The surface our binder covers has two parts: an exposed strand with its neighbouring loops, and beside it a largely hydrophobic patch of helices. It belongs to pyrroline-5-carboxylate reductase from Rhizobiaceae, an enzyme of proline biosynthesis.

Here is the target: MVPKLKFRKGQKVVSVIAATDRPTLLGWIGEEVELTQAIPLPFVAEREGVTAIHPPNRAVAAIFAALGTAVECETREEHDLLAVGSALMATYLGILDRTTAWFAEKGLHRDKARAYIAPLFASLAQRAVRDEGTPLEELAREFSTKGGLNEQVLTDFDRGGGHRALTDALESVLLRVRGDDR

And here is our starting minibinder, 67 residues long: SNRYLIMVLEEDSTIVAYENKNGEDKIRTFVYSDGILIDEDGDEVELNGASDMKEVAGEILRQVLLQ

Structure prediction before any mutation:
Amino acid sequence: MVPKLKFRKGQKVVSVIAATDRPTLLGWIGEEVELTQAIPLPFVAEREGVTAIHPPNRAVAAIFAALGTAVECETREEHDLLAVGSALMATYLGILDRTTAWFAEKGLHRDKARAYIAPLFASLAQRAVRDEGTPLEELAREFSTKGGLNEQVLTDFDRGGGHRALTDALESVLLRVRGDDR
Amino acid sequence: SNRYLIMVLEEDSTIVAYENKNGEDKIRTFVYSDGILIDEDGDEVELNGASDMKEVAGEILRQVLLQ
């Protein structure tokens, strides 16, 4: 109930709401406050969350650093793009689900398939974080020997429209995040 | 539907608001004083190792997000 809280000019206010219209938030507040918007992920529960905030704010960044990592966005555009990035969690888990379902169809028990695939993807993610100076396309080539199975799967996935489907989905969400789908 | 959380950073209080489930708001109020965190009902809230105001604000957010 907002009436118990009196907003005052210059007060520090944090909104932890994804894809929130800033004018709508300011209308609720009704005062000229120092508003910071944040996109926390569920992993803040384990204090391992990356959180994008906008505009930059040292006090707010310190709050989210206590929950993992804070990324200060200088522009609304940067923050909106990272909000789109935060929408990929179900897509990633869906790839694992579809892969384990395929294994099950081929006769490999789902639990065993998951016990293999999930750690594989976790190791790749850790490598991508650890090797921050290595372009991701170069890192992908490191696992993709010429004429090998990794190269074949990647090529077939791309030819089947997988990369285009991903970017189309991201573009569609970006329109929604920016409010351009009205 | 969307989930909305608003937190106000005061020297001695933080407010977290939910706006999600069918447009129903839930507003929580927390006061941190003398190493103790008290909610709007006067109940002590576990700090889980938080020991300054930024860590306390983070812990409140973490607990709210777990709900």
């Amino acid at each position: 109930m907002v009436p118990k809280l009196k907003f005052r000019k210059g007060q520090k206010v944090v909104s932890v709401i994804a894809a929130t219209d800033r004018p709508t938030l300011l209308g609720w507040i009704g005062e000229e406050v120092e508003l910071t918007q944040a996109i926390p992920l569920p992993f803040v529960a384990e204090r391992e969350g990356v959180t994008a905030i906008h505009p930059p704010n040292r006090a707010v960044a310190a709050i989210f650093a206590a929950l993992g990592t804070a990324v200060e966005c200088e522009t609304r555009e940067e923050h909106d793009l990272l909000a789109v990035g935060s929408a990929l969690m179900a897509t990633y888990l869906g790839i694992l689900d579809r892969t384990t379902a395929w294994f099950a169809e081929k006769g490999l028990h789902r639990d065993k398939a998951r016990a293999y695939i999930a750690p594989l993807f976790a190791s790749l993610a850790q490598r991508a974080v650890r090797d921050e100076g290595t372009p991701l396309e170069e890192l992908a080539r490191e696992f993709s020997t010429k004429g090998g199975l990794n190269e074949q799967v990647l090529t077939d996935f791309d030819r089947g429209g997988g990369h285009r489907a991903l970017t189309d989905a991201l573009e569609s969400v970006l329109l929604r995040v920016r409010g351009d789908d009205r | 539907s969307n989930r909305y959380l608003i937190m106000v950073l005061e020297e001695d209080s933080t407010i977290v608001a939910y706006e999600n489930k069918n447009g129903e708001d839930k507003i929580r109020t927390f006061v941190y004083s003398d190493g103790i965190l008290i909610d709007e009902d006067g109940d002590e809230v576990e700090l889980n190792g938080a020991s300054d105001m930024k860590e306390v604000a983070g812990e409140i957010l973490r607990q709210v997000l777990l709900q």

The binder pairs its first strand with the target's strand and lays its helix across the patch. Every structure and binding effect you will meet is computed and would need experimental confirmation. Each step mutates the running best, initially this starting design, and is compared with it.

## Step 1: Position 62

We begin with R62I. This helix arginine rests on target V44, A45 and L67 and hydrogen-bonds to the A45 backbone, close to the like-charged R47. The mutation probably makes no difference to binding, so we leave it behind. Isoleucine keeps the packing, and losing the hydrogen bond may be offset by relieving the repulsion.

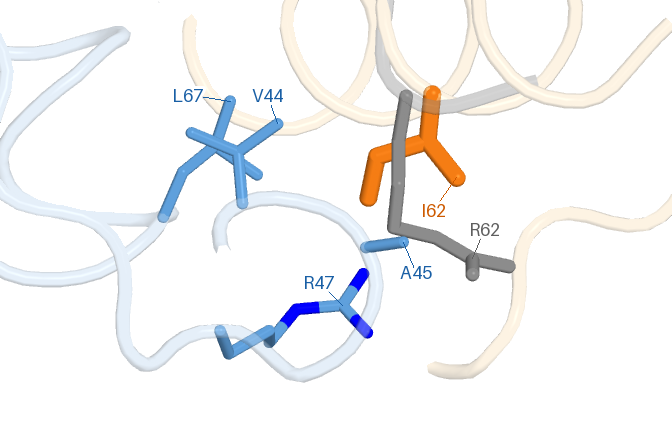
R62I beside target V44, A45, R47 and L67, with the old side chain gray, the new one orange and target residues blue. Only one of the repeated predictions is pictured each time, with dashes for its possible hydrogen bonds; the text counts only contacts that most of the models share.

## Step 2: Positions 3, 9 and 62

The binder is changed by R3S/L9S/R62W. R3 grazes target I17, while L9 pairs with the K12 backbone and packs against K12 and I63. What follows for predicted binding is impairment. No reliable bound structure emerges, so we can only suspect lost leucine packing or crowding by tryptophan.

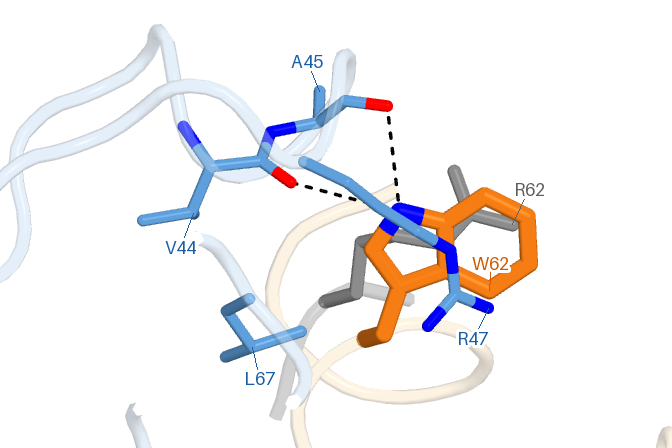
R62W among target V44, A45, R47 and L67.

## Step 3: Positions 7, 9 and 62

Next comes M7K/L9A/R62Y, which revisits two of those positions and adds M7, the backbone partner of target V14. The computed verdict is a large loss. Again the binder has no dependable placement. Both steps shrink L9 and put a ring at 62, but neither separates those causes.

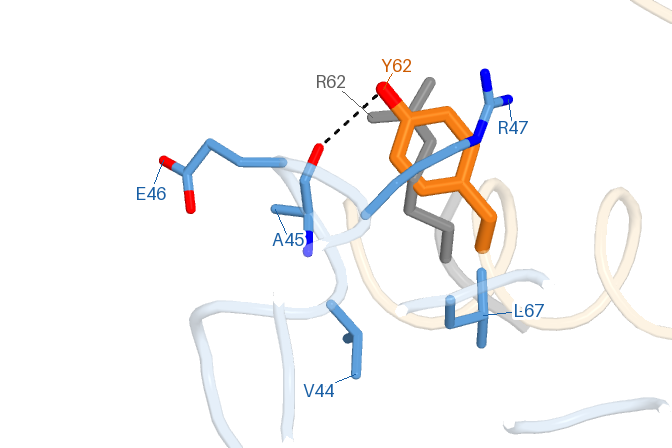
R62Y near target V44, A45, E46, R47 and L67.

## Step 4: Position 10

E10D shortens a strand residue that forms a salt bridge with target R8 and a hydrogen bond with Q11. Under this variant, interaction with the target is expected to be unaffected. Aspartate drops the Q11 bond but still reaches R8, which may suffice. We keep glutamate.

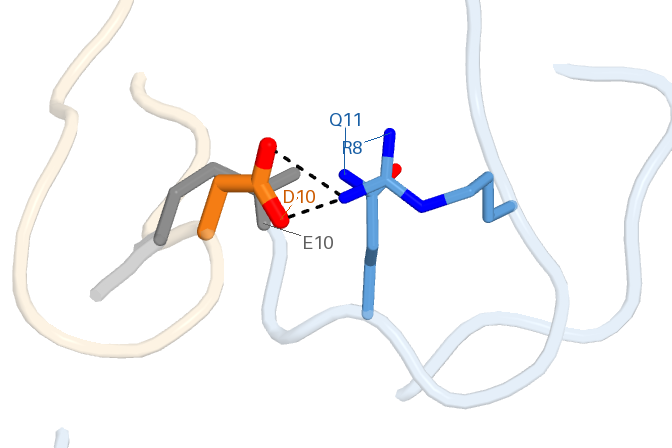
E10D beside target R8 and Q11.

## Step 5: Positions 5, 10 and 59

Now take L5I/E10R/E59R. Binder L5 pairs with and packs on target V16, and the glutamates form salt bridges with R8 and R47. These mutations probably impair binding severely. The complex cannot be modelled with confidence, plausibly because two attractions become repulsions, though isoleucine could contribute.

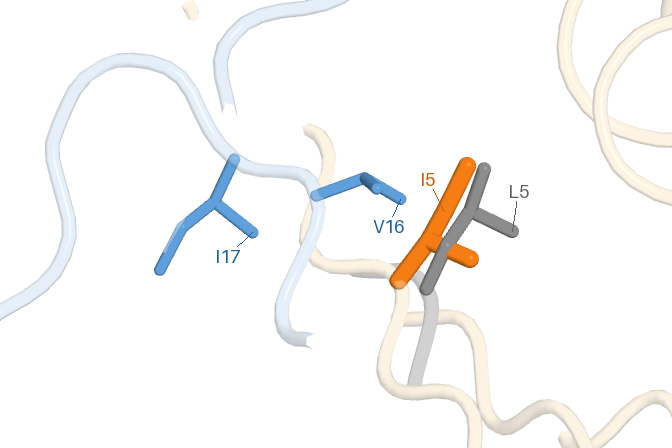
L5I next to target V16 and I17.

## Step 6: Position 59

Here the only change is E59W, replacing the helix's partner for target R47. What follows in the prediction is a large impairment. No convincing binding arrangement remains. Tryptophan removes the negative charge and adds bulk, so the likely lesson is that R47 favours an acidic neighbour.

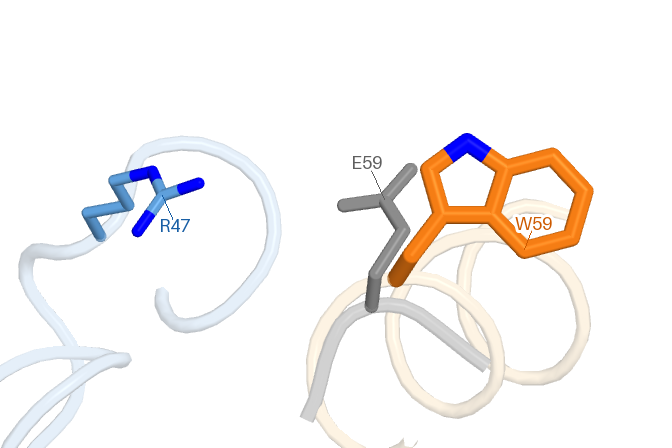
E59W beside target R47.

## Step 7: Position 43

D43N neutralises a loop residue with no persistent target contact. The computed verdict is a gain, and this becomes the running best. Asparagine makes no steady contact either, so the interface does not explain the result.

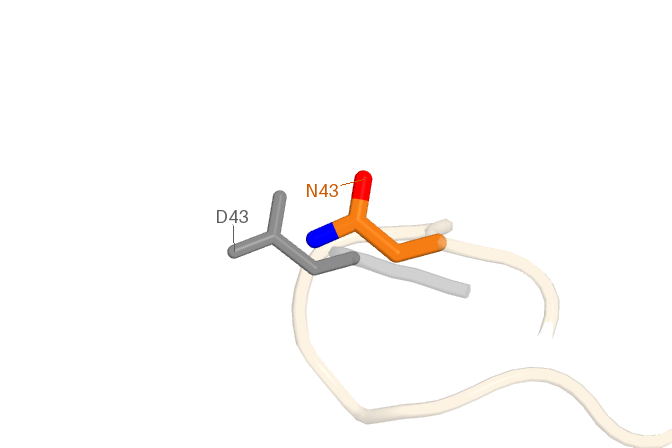
D43N, with no target residue near enough to draw.

## Step 8: Position 61

L61I alters a helix leucine nestled against target V16, F64 and L67. Under this variant, interaction is predicted to be disfavoured. Isoleucine retains F64 and L67 but misses V16. It branches closer to the backbone, which may suit both this hollow and the helix less well.

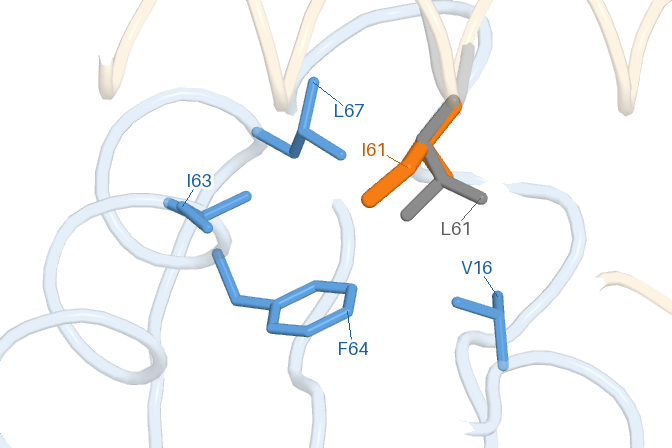
L61I among target V16, I63, F64 and L67.

## Step 9: Positions 10, 57 and 66

Consider E10D/A57P/L66S. E10 pairs with target R8, and on the helix A57 touches I63 and L66 touches A45. The combination probably impairs binding greatly. Aspartate keeps its salt bridge and proline still meets I63, but serine only brushes A45. Since E10D alone was neutral, suspicion falls on helix distortion by proline or lost leucine packing.

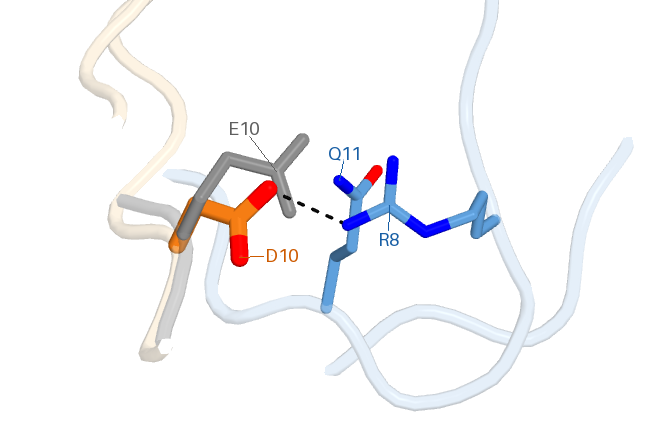
E10D with target R8 and Q11.

## Step 10: Position 7

We change the binder by M7L, where its strand hydrogen-bonds to target V14. No net effect on binding is predicted, and methionine stays. Leucine preserves the pairing, as you might expect of a bond between backbones.

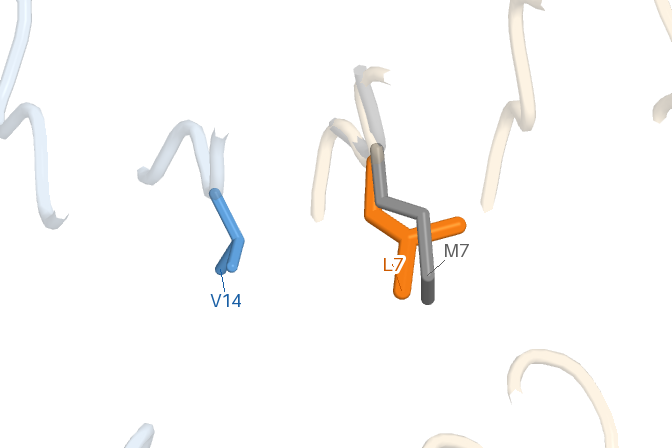
M7L opposite target V14.

## Step 11: Positions 4, 10 and 54

Next is Y4K/E10Q/K54L. In the running best, Y4 lies on target I17, E10 engages R8 and Q11, and the helix's K54 leans on A62. The computed verdict is a gain, and all three carry forward.

Lysine still meets I17, glutamine gives up the salt bridge, and leucine spreads across A59, A62 and I63. That broader hydrophobic cover may help, although no mutation is isolated here.

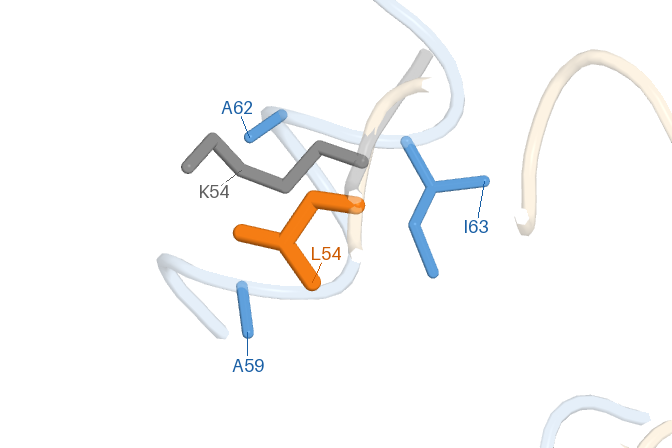
K54L against target A59, A62 and I63.

## Step 12: Positions 4, 15 and 33

K4Y/I15T/S33K restores tyrosine where lysine contacts target I17, and changes two residues on other strands that have no lasting contact. Interaction is expected to be unaffected, so the running best stands. Tyrosine skims target M1 and V16, threonine skims target L5, and K33 stays clear. These positions seem peripheral.

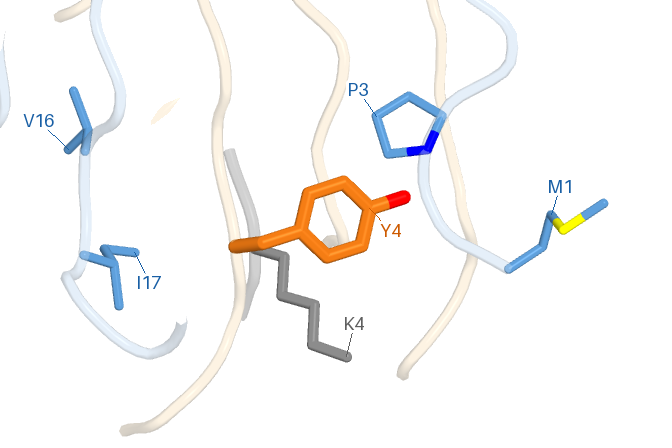
K4Y near target M1, P3, V16 and I17.

## Step 13: Positions 5, 6 and 59

L5A/I6V/E59A trims three side chains: L5 on target V16, I6 on S15 and I17, and E59 opposite R47. This probably weakens binding sharply. The binder has no trustworthy docked position. Thinner strand packing could matter, as could the missing salt bridge, since every replacement of E59 has accompanied a large loss.

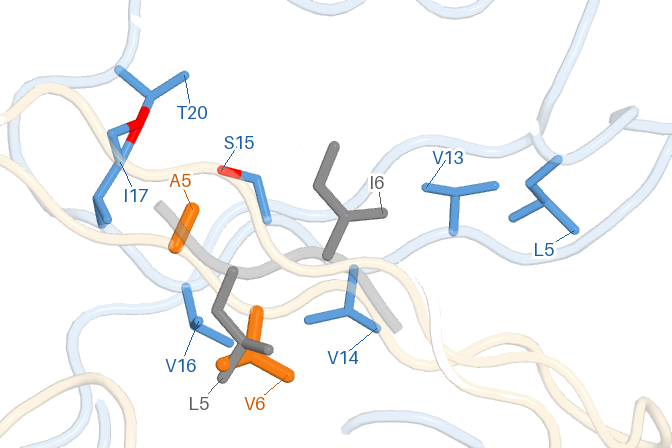
I6V and L5A along target V13, V14, S15, V16 and I17.

## Step 14: Positions 11, 25 and 54

The binder is changed by E11D/D25E/L54E. E11 forms a salt bridge with target R8, D25 on the third strand has no stable contact, and L54 covers A59, A62 and I63. What follows is a predicted enhancement, and we adopt all three.

D11 barely reaches R8, but the longer E25 forms a salt bridge with target K4. E54 keeps leucine's partners, presumably through its carbon stem. The new bridge is a plausible contributor, untested alone.

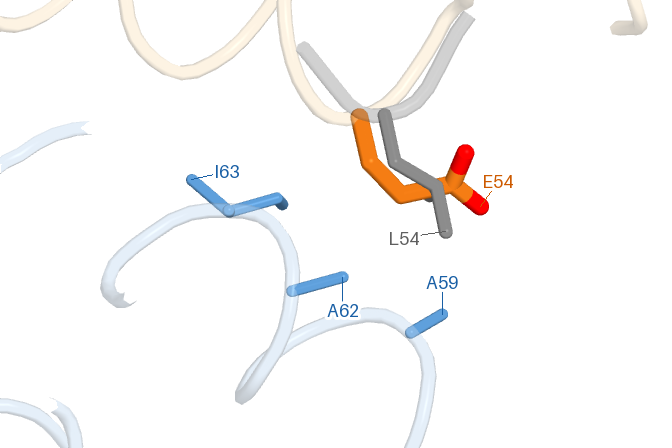
L54E over target A59, A62 and I63.

## Step 15: Positions 54, 58 and 64

E54L/G58A/V64I lies entirely in the helix. E54 covers target A59, A62 and I63, G58 grazes I63 and L67, and V64 makes no regular contact. The computed verdict is neutral, and nothing carries forward. Alanine packs on I63 and L67, but leucine misses A62 and binder L61 leaves target V16, so the changes may cancel.

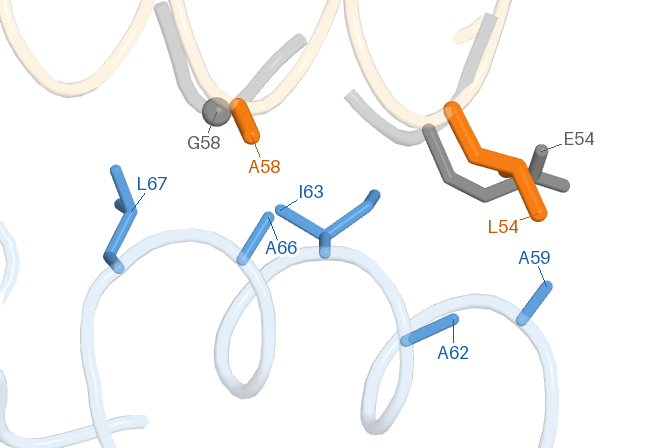
E54L and G58A facing target A59, A62, I63, A66 and L67.

## Step 16: Positions 7, 24 and 58

Now we try M7L/E24V/G58A. M7 here packs on target V14 and I63, E24 has no steady partner, and G58 lies near I63 and L67. Interaction should be unaffected according to the prediction, so the running best remains. Alanine again adds packing, while leucine keeps only its backbone pairing, perhaps another even trade.

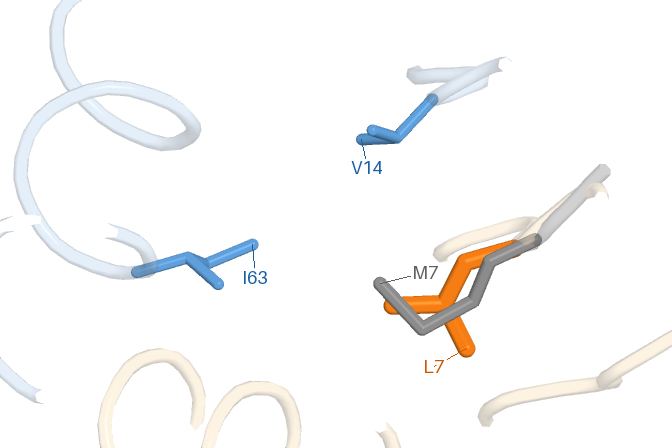
M7L beside target V14 and I63.

## Step 17: Position 66

L66M changes the helix's tip, which now rests on target P40. It probably makes no difference to binding, and we retain leucine. Methionine settles on A45 while binder L65 takes over P40, suggesting that either hydrophobic residue serves.

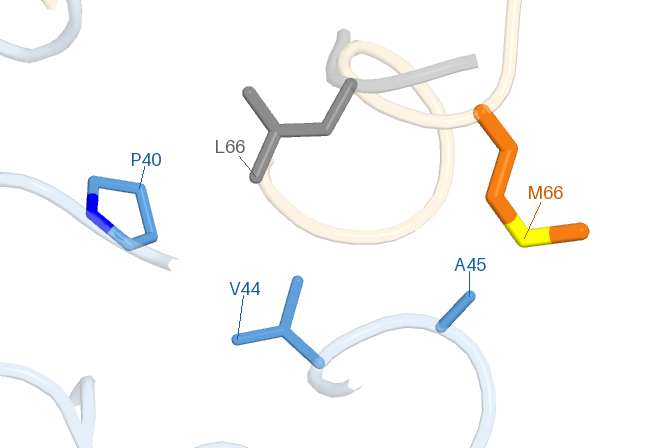
L66M near target P40, V44 and A45.

## Step 18: Positions 4, 55 and 57

The binder is changed by K4D/E55D/A57E. Its K4 brushes target T20 and W28, E55 brushes A66, and A57 sits on I63. A large impairment of binding is predicted. D4 meets I17, D55 still grazes A66, and E57 stays on I63, while binder N48 loses its bond to R47. Pressing new charges against hydrophobic residues may be costly, but we cannot single one out.

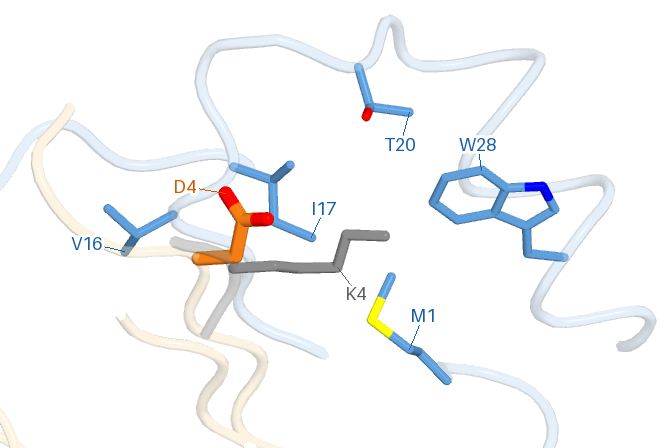
K4D near target M1, V16, I17, T20 and W28.

## What this target favours

The overall best comes from step 14 and carries Y4K/E10Q/E11D/D25E/D43N/K54E. Its modelled interface is confident, and its predicted binding is far better than at the start.

Here is its sequence: SNRKLIMVLQDDSTIVAYENKNGEEKIRTFVYSDGILIDEDGNEVELNGASDMEEVAGEILRQVLLQ

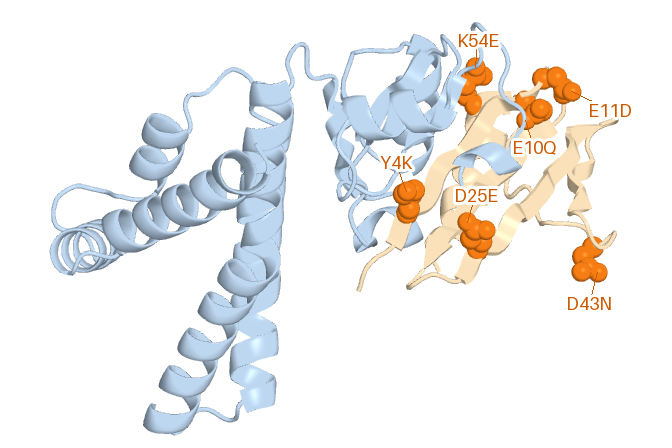
The final complex, with the target pale blue, the binder pale orange and side chains that differ from the start as orange spheres.

The predictions favour a binder strand whose positions 5, 7 and 9 pair with the backbones of target V16, V14 and K12, carrying sizeable hydrophobic side chains. On the helix, they favour leucine at 61 against V16 and F64, alanine at 57 against I63, and glutamate at 59 opposite R47. Binder E25 opposite target K4 may add support.

There is latitude elsewhere: leucine or glutamate at 54, arginine or isoleucine at 62, and leucine or methionine at 66. Salt bridges to target R8 appear dispensable.

The predictions argue most directly against tryptophan at 59 and isoleucine at 61. From combined mutations, and so less certainly, they also discourage other replacements of E59, shrinking L5 or L9, aromatic rings at 62, and proline or glutamate at 57.